# Nanobody recognition of a strand-rich site on acetyl-CoA acetyltransferase

A single isoleucine, lying in a strand of acetyl-CoA acetyltransferase from Bacillales, is touched by all three complementarity-determining regions (CDRs) of the starting binder, a 121-residue nanobody. All structures and binding effects described here come from computation rather than measurement.

Target sequence: MGIQAGMQQRVLYQADNQYVQNLKSVRHHLHNVCRQHVNQLVQVQTMDGQIVTGRILGCDRGLFYLGVQQHGGQRAFFGSSDEAILTLVLYELLVITLLYT

Starting nanobody: QLQLVESGGGLVQAGGSMRLSCAASGTIENYVMGWHRQAPGKQRELVARIIPRFPTYDDSVKGRFTISRDNTKNTVYLQMNSLKVEDTAVYYCAARLVRPGRPDSDGPEYWGQGTQVTVSS

Backbone model:
């Protein structure tokens, strides 16, 4: 029975504990917003300046899913639906505004 | 490259039920999975999609069909209830990788070979 060499480890980054708690709180809050407003029309603004309007489809594992209408463009070859799925990174969301009609 | 294999099709009486399965050759956790169908002489049409865990349905099947997935088995299901003669078609499993930043307007990237569903009166 041979002895195998162990793998050495060096931590390159470790998030601050308070920062981690804040992220968990934001994640929880955004998941609740998503669940409470599924199928509702919203406008979303992101950190990189993206502004998009669509209906909330859900959020999961740090991703936020919007159904967006395709206008004047090509329809999907295989479907009758004009709604495309736009996936956004949940932690990059700055503002989610409920749109009343 | 992701390979998809459908199973579970066949002949069923109108009003009946059937479950289709789609086995994937790899991990499907980060894919939008879907079912499409093509009846003779018609274009292939979207039936249902599931965004990792959030299903959407074509209006013609809403309330009758349920899409689901089991990521541990890399399998997607389509439960079809209250079947009608007009549901007769070849049913195809489809997949597209989730990519943040752009709408998925180009449609599926991977397709199965299809499974025939025939609904008789």
């Amino acid at each position: 029975m041979g002895i195998q060499a162990g793998m050495q480890q060096r931590v390159l980054y470790q998030a601050d504990n308070q920062y981690v708690q804040n992220l968990k709180s934001v994640r929880h809050h955004l998941h609740n917003v998503c669940r409470q407003h599924v199928n509702q029309l919203v406008q979303v603004q992101t950190m990189d300046g993206q502004i998009v309007t669509g209906r909330i489809l859900g959020c999961d594992r740090g991703l936020f899913y919007l159904g967006v209408q395709q206008h004047g463009g090509q329809r999907a070859f295989f479907g009758s639906s004009d709604e495309a799925i736009l996936t956004l990174v949940l932690y990059e969301l700055l503002v989610i505004t409920l749109l009343y009609t | 490259q992701l390979q998809l294999v459908e199973s579970g099709g066949g002949l069923v009486q109108a009003g009946g039920s059937m479950r289709l399965s789609c086995a994937a050759s790899g991990t499907i956790e980060n894919y939008v999975m879907g079912w499409h169908r093509q009846a003779p002489g018609k274009q292939r049409e979207l039936v249902a999609r599931i965004i990792p865990r959030f299903p959407t349905y074509d209006d013609s099947v809403k309330g009758r069909f349920t899409i689901s997935r089991d990521n541990t088995k890399n399998t997607v299901y389509l439960q079809m209830n209250s079947l009608k003669v007009e549901d007769t078609a070849v049913y195809y499993c489809a997949a597209r990788l989730v990519r943040p930043g752009r709408p998925d307007s180009d449609g599926p990237e991977y397709w199965g070979q299809g499974t025939q569903v025939t609904v008789s009166s």

Numbering is sequential along each chain and follows no antibody scheme. The isoleucine is target Ile85, against which binder Val32, Arg49, Ile51 and Asp104 pack. In CDR3, Gly101 and Asp104 form backbone hydrogen bonds with target Thr87 and Ile85, respectively. CDR2 covers target Tyr65 and its neighbours, and salt bridges join binder Glu29 to target Arg61 and binder Arg53 to target Asp60. Each round edits the baseline, the best design so far.

## 1. Pro55Ala + Val98Gln

In the model, Pro55Ala + Val98Gln makes the binder adhere less well. Binder Pro55 has no stable target contact, whereas Val98 rests on target Thr87. The variant cannot be placed reliably, so lost packing and an altered CDR2 shape both remain possible causes. Neither edit is kept.

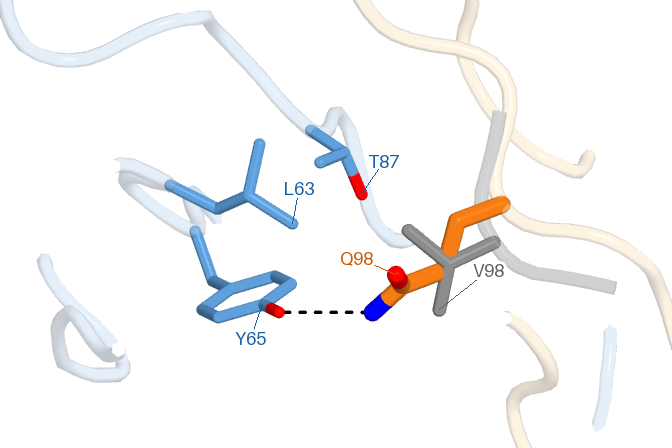
Val98Gln near target Leu63, Tyr65 and Thr87, with the old side chain gray, the new one orange and target residues blue. These views use one predicted model apiece and draw its polar contacts as dashes; some don't hold up in repeat predictions, and the text doesn't count them.

## 2. Glu29Asp + Asp104Ser

The Glu29Asp + Asp104Ser complex is predicted to be less tight than the baseline. The edits shorten both the salt-bridge partner of target Arg61 and a residue that packs and hydrogen-bonds with target Ile85. No dependable pose emerges to show which interaction suffers, and both edits are dropped.

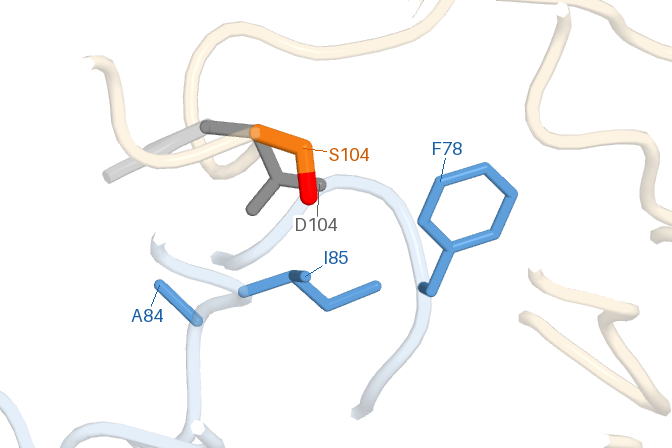
Asp104Ser beside target Phe78, Ala84 and Ile85.

## 3. Ser105Asp

Ser105Asp counts as about neutral for predicted binding. The serine's hydrogen bond to target Gln70 gives way to packing against the same residue, which suggests that this bond contributes little. The baseline retains serine.

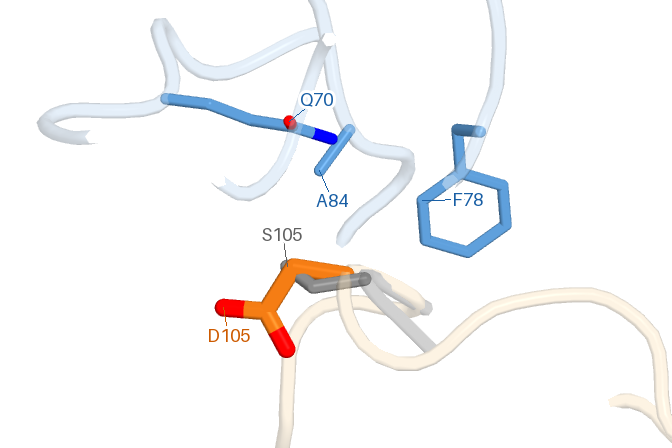
Ser105Asp with target Gln70, Phe78 and Ala84.

## 4. Pro52Ile + Pro103Thr

Pro52Ile + Pro103Thr greatly boosts predicted affinity, and both edits enter the baseline. Binder Ile52 keeps the proline's contact with target Tyr65 and adds Asp60, while Thr103 stays on target Leu86 but leaves Val68. Elsewhere, binder Thr56 meets target Leu57, and binder Arg102 gains a backbone hydrogen bond with target Thr87. Binder Val32 and Pro100 lose their packing on target Ile85 and Val89, respectively.

Proline restricts the backbone, so its removal may let CDR3 pair more fully with the target strand, although neither edit can be credited alone.

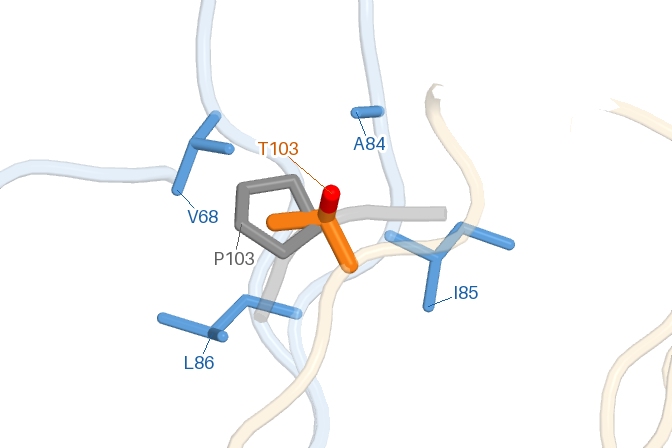
Pro103Thr among target Val68, Ala84, Ile85 and Leu86.

## 5. Pro108Ala

Pro108Ala is expected to leave the nanobody less able to bind, and is set aside. The proline has no persistent contact here, whereas alanine touches target Phe78 and binder Thr103 gains target Ala84. These added contacts do not explain the decline; the proline may help hold CDR3 in shape.

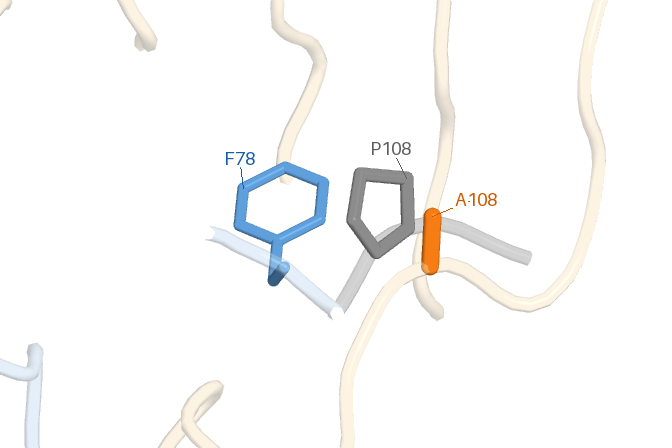
Pro108Ala next to target Phe78.

## 6. Gly101Lys + Thr103Ile

As modelled, Gly101Lys + Thr103Ile greatly weakens the binder's hold on the target. Lys101 preserves the backbone bond to target Thr87, packs against Val89 and forms salt bridges with Asp48 and Glu92. Ile103 remains on target Leu86, and binder Arg49 gains a salt bridge to target Glu83.

However, binder Thr56, Asp58 and Val98 lose their respective contacts with target Leu57, Ser80 and Thr87. The new charge pairs apparently cannot compensate for a disturbed fit, and the baseline stands.

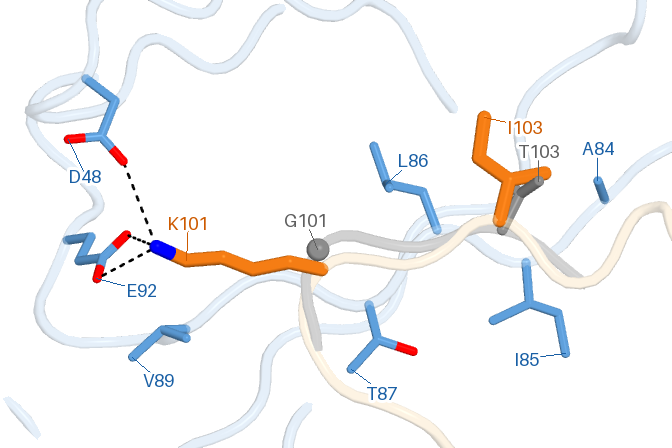
Gly101Lys + Thr103Ile with target Asp48, Leu86, Thr87, Val89 and Glu92.

## 7. Pro100Leu + Thr103Arg

The computed complex with Pro100Leu + Thr103Arg is looser than the baseline. Leu100 packs against target Thr87, which the proline only grazes, and Arg103 extends beyond target Leu86 to Val68 and Ala84. Binder Val32 and Arg49 also gain contacts, but the Thr56 packing and Arg102 backbone bond acquired in round 4 disappear. Those losses may outweigh the gains, and neither edit is retained.

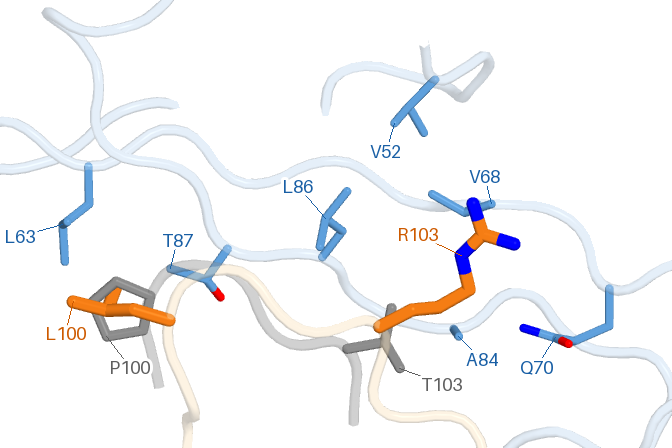
Pro100Leu + Thr103Arg with target Val68, Ala84, Leu86 and Thr87.

## 8. Ile51Val

Ile51Val is a gain for predicted binding and joins the baseline. Valine, one carbon smaller, lies against target Tyr65 and Ile85 just as isoleucine does. The unchanged partners offer no explanation, though the smaller branched side chain may fit more comfortably between them.

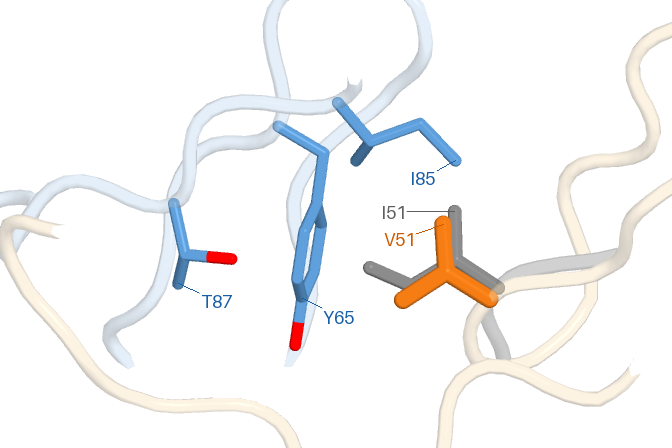
Ile51Val near target Tyr65, Ile85 and Thr87.

## 9. Gly101Ala

Gly101Ala severely compromises predicted affinity and is discarded. Glycine pairs its backbone with target Thr87, whereas the alanine variant has no trustworthy pose. Together with the lysine variant of round 6, this suggests that the loop needs a conformation or close approach that is easiest without a side chain.

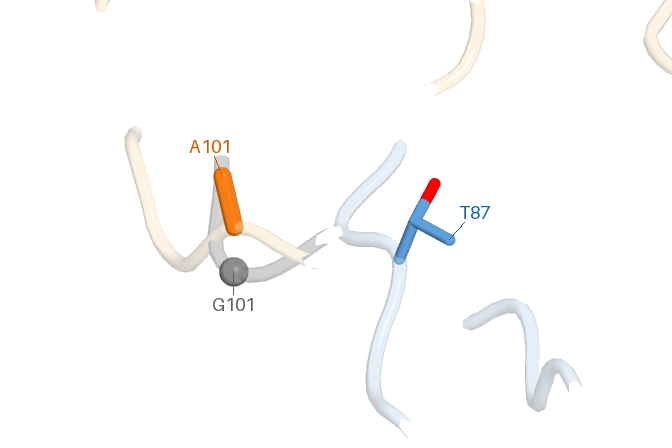
Gly101Ala beside target Thr87.

## 10. Thr103Leu

Thr103Leu is expected to leave the nanobody far less able to bind, so threonine stays. Leucine adds target Val68 and Ala84 to the Leu86 contact, and binder Val32, Arg49 and Pro100 gain interactions. As in round 7, however, binder Thr56 leaves target Leu57 and binder Arg102 loses its backbone bond to target Thr87. Extra bulk here plausibly shifts the binder out of its preferred position.

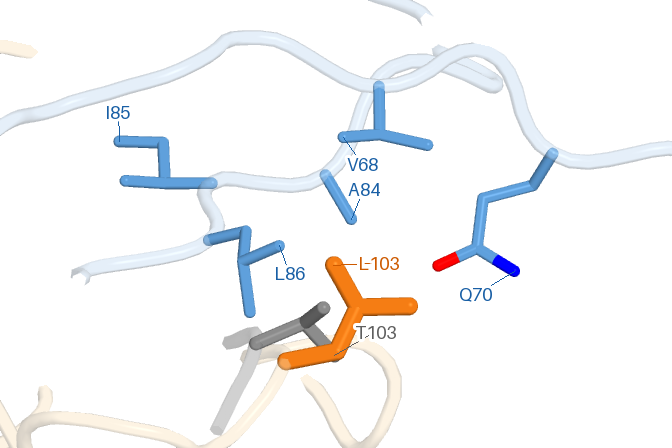
Thr103Leu among target Val68, Gln70, Ala84, Ile85 and Leu86.

## 11. Gly107Ser

In the prediction, Gly107Ser makes the binder adhere far less well, and it is not adopted. The glycine only brushes target Phe77, and the variant's placement is uncertain. So slight a contact hardly explains the effect, which may instead reflect a loop geometry that depends on glycine.

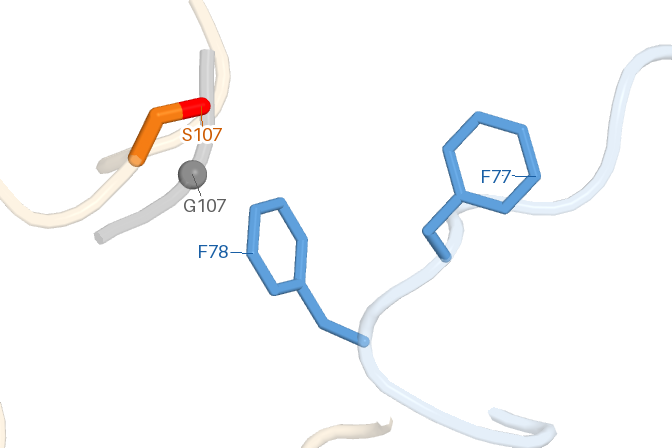
Gly107Ser near target Phe77 and Phe78.

## 12. Ile52His

The Ile52His complex is predicted to be about as tight as the baseline. Isoleucine packs against target Asp60 and Tyr65, whereas histidine concentrates on Asp60, adding a hydrogen bond. Binder Arg53 meanwhile loses its hydrogen bond to the backbone of target Cys59. The changes appear to cancel, and histidine is not carried forward.

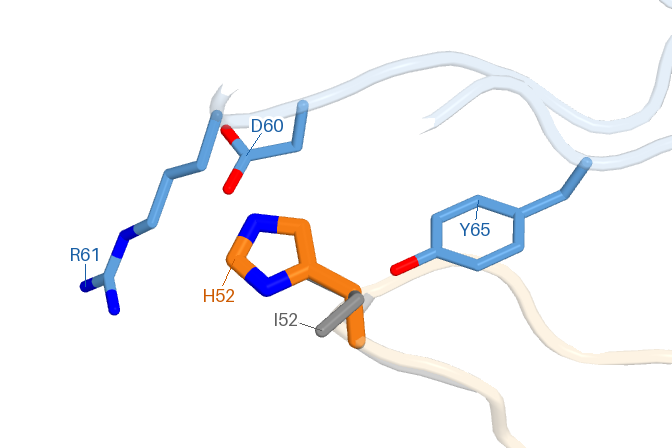
Ile52His with target Asp60, Arg61 and Tyr65.

## 13. Pro108Met

Pro108Met is a large setback for predicted binding. In the current baseline the proline lies against target Phe77, while the methionine variant yields no reliable pose. Since alanine is also unfavorable, the ring's rigidity probably matters more than hydrophobicity alone. Proline is retained.

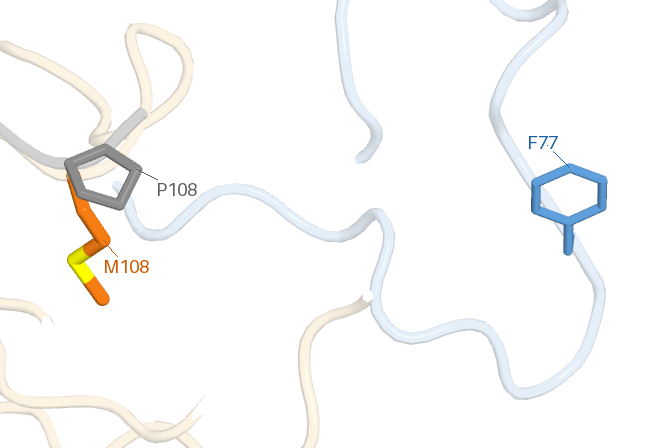
Pro108Met beside target Phe77.

## 14. Arg102Lys

Arg102Lys leaves computed affinity essentially unchanged. Both residues make the backbone hydrogen bond with target Thr87, consistent with a role played mainly by the main chain. Both are also positive, so the importance of charge is untested. Arginine remains in the baseline.

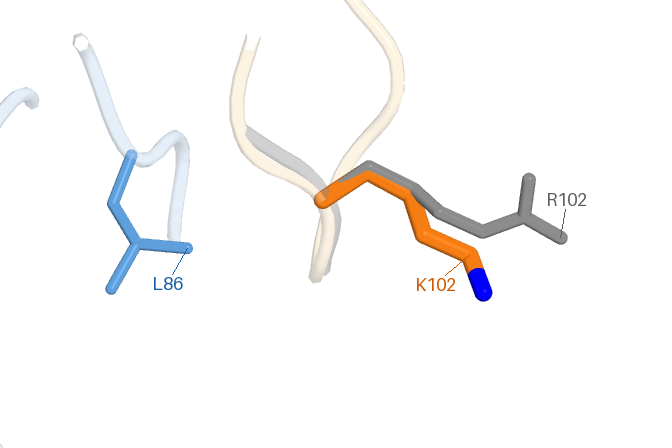
Arg102Lys next to target Leu86.

## 15. Thr103Tyr

Thr103Tyr is expected to leave the nanobody much less able to bind, and is rejected. Tyrosine keeps target Leu86 and reaches Val68, but binder Thr56 again parts from target Leu57. The Arg102 backbone bond is not lost this time, so its loss cannot account for every setback at position 103. Displacement by a bulky side chain is the more consistent reading.

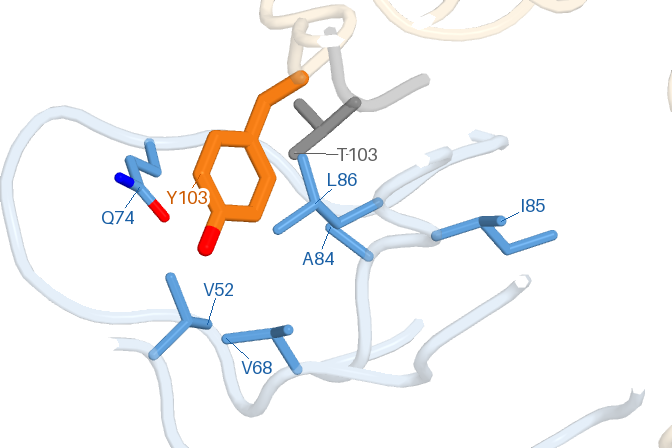
Thr103Tyr among target Val52, Val68, Ala84 and Leu86.

## 16. Ile52Ser

As modelled, Ile52Ser strengthens the binder's hold on the target, and it enters the baseline. Serine exchanges packing on target Asp60 for a hydrogen bond while staying against Tyr65. As with histidine, binder Arg53 loses its bond to the backbone of target Cys59. Serine may fare better because it makes the polar interaction without giving up the tyrosine.

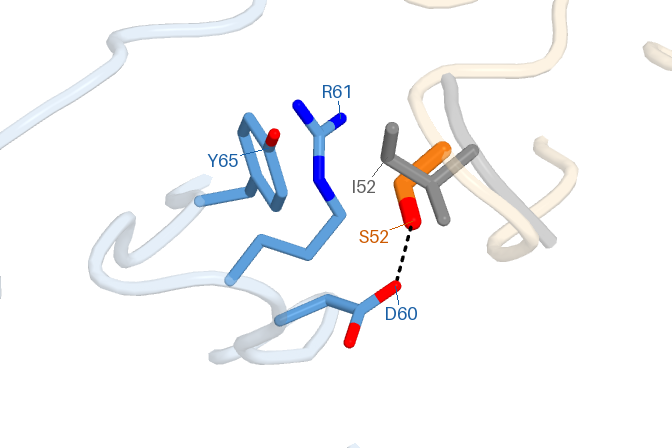
Ile52Ser with target Asp60, Arg61 and Tyr65.

## 17. Glu29Tyr + Thr103Trp

The computed complex with Glu29Tyr + Thr103Trp is far looser than the baseline. Tyr29 replaces the salt bridge to target Arg61 with a hydrogen bond and packing. Trp103 keeps target Leu86 but trades Ala84 for target Val52 and Val68.

Although binder Arg49 gains a salt bridge to target Glu83, binder Arg53 loses its bridge to target Asp60, and the Thr56 packing and Arg102 backbone bond also go. This resembles the other enlargements at position 103, but Glu29Tyr may share responsibility. Neither edit is kept.

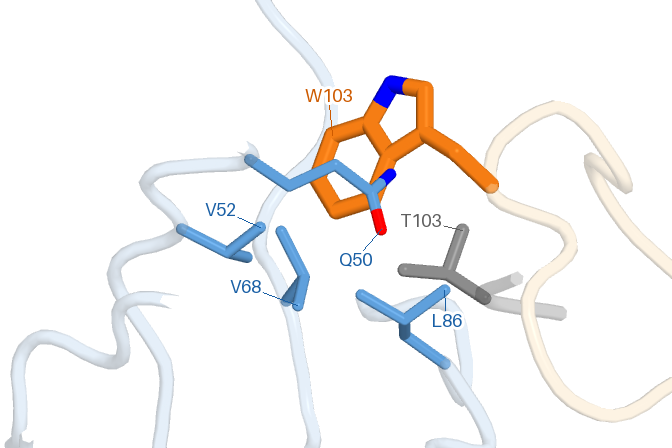
Thr103Trp, with the old binder laid onto the new pose, near target Gln50, Val52, Val68 and Leu86.

## The final design and the preferences of the site

The best design is that of round 16. It differs from the start by Ile51Val + Pro52Ser + Pro103Thr and is predicted to bind far better, with a confidently modelled interface.

Final nanobody: QLQLVESGGGLVQAGGSMRLSCAASGTIENYVMGWHRQAPGKQRELVARIVSRFPTYDDSVKGRFTISRDNTKNTVYLQMNSLKVEDTAVYYCAARLVRPGRTDSDGPEYWGQGTQVTVSS

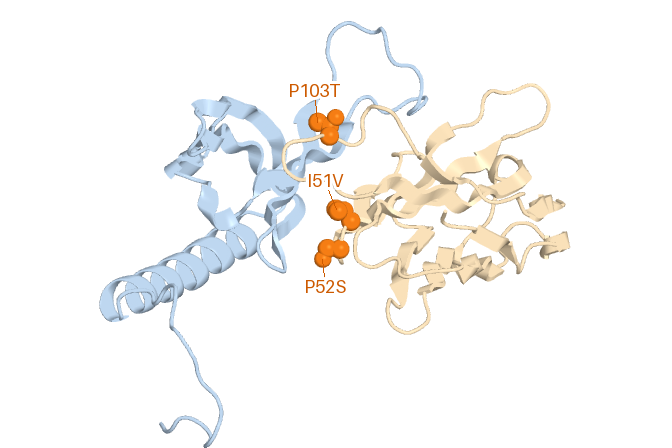
The final complex, with the target pale blue, the binder pale orange and the side chains that differ from the start as orange spheres.

The predictions favor a binder whose CDR3 backbone pairs with the target strand, with Gly101 and Arg102 bonded to target Thr87 and Asp104 to target Ile85. Glycine is preferred at binder positions 101 and 107 and proline at 108, probably to maintain loop shape. Position 103 does best with a compact threonine against target Ala84 and Leu86, while 102 accepts lysine and 105 accepts aspartate.

In CDR2, the predictions favor a small hydrophobic valine at 51, against target Tyr65 and Ile85, and a small hydrogen-bonding serine at 52, facing target Asp60. Binder Phe54 covers target Leu57 to Asp60 and Tyr65, Thr56 rests on target Leu57, and Glu29 and Arg53 complement the charges of target Arg61 and Asp60. The framework also takes part, with His36 and Trp111 on target Phe77 and Leu46 on target Phe78. None of these surrounding residues is tested in isolation.

The changes to avoid are bulk at position 103, side chains on the two CDR3 glycines and replacement of Pro108. Added packing or salt bridges repeatedly accompany weaker predicted binding when contacts elsewhere are lost, so the predictions favor modest side chains that let CDR2 and CDR3 engage together.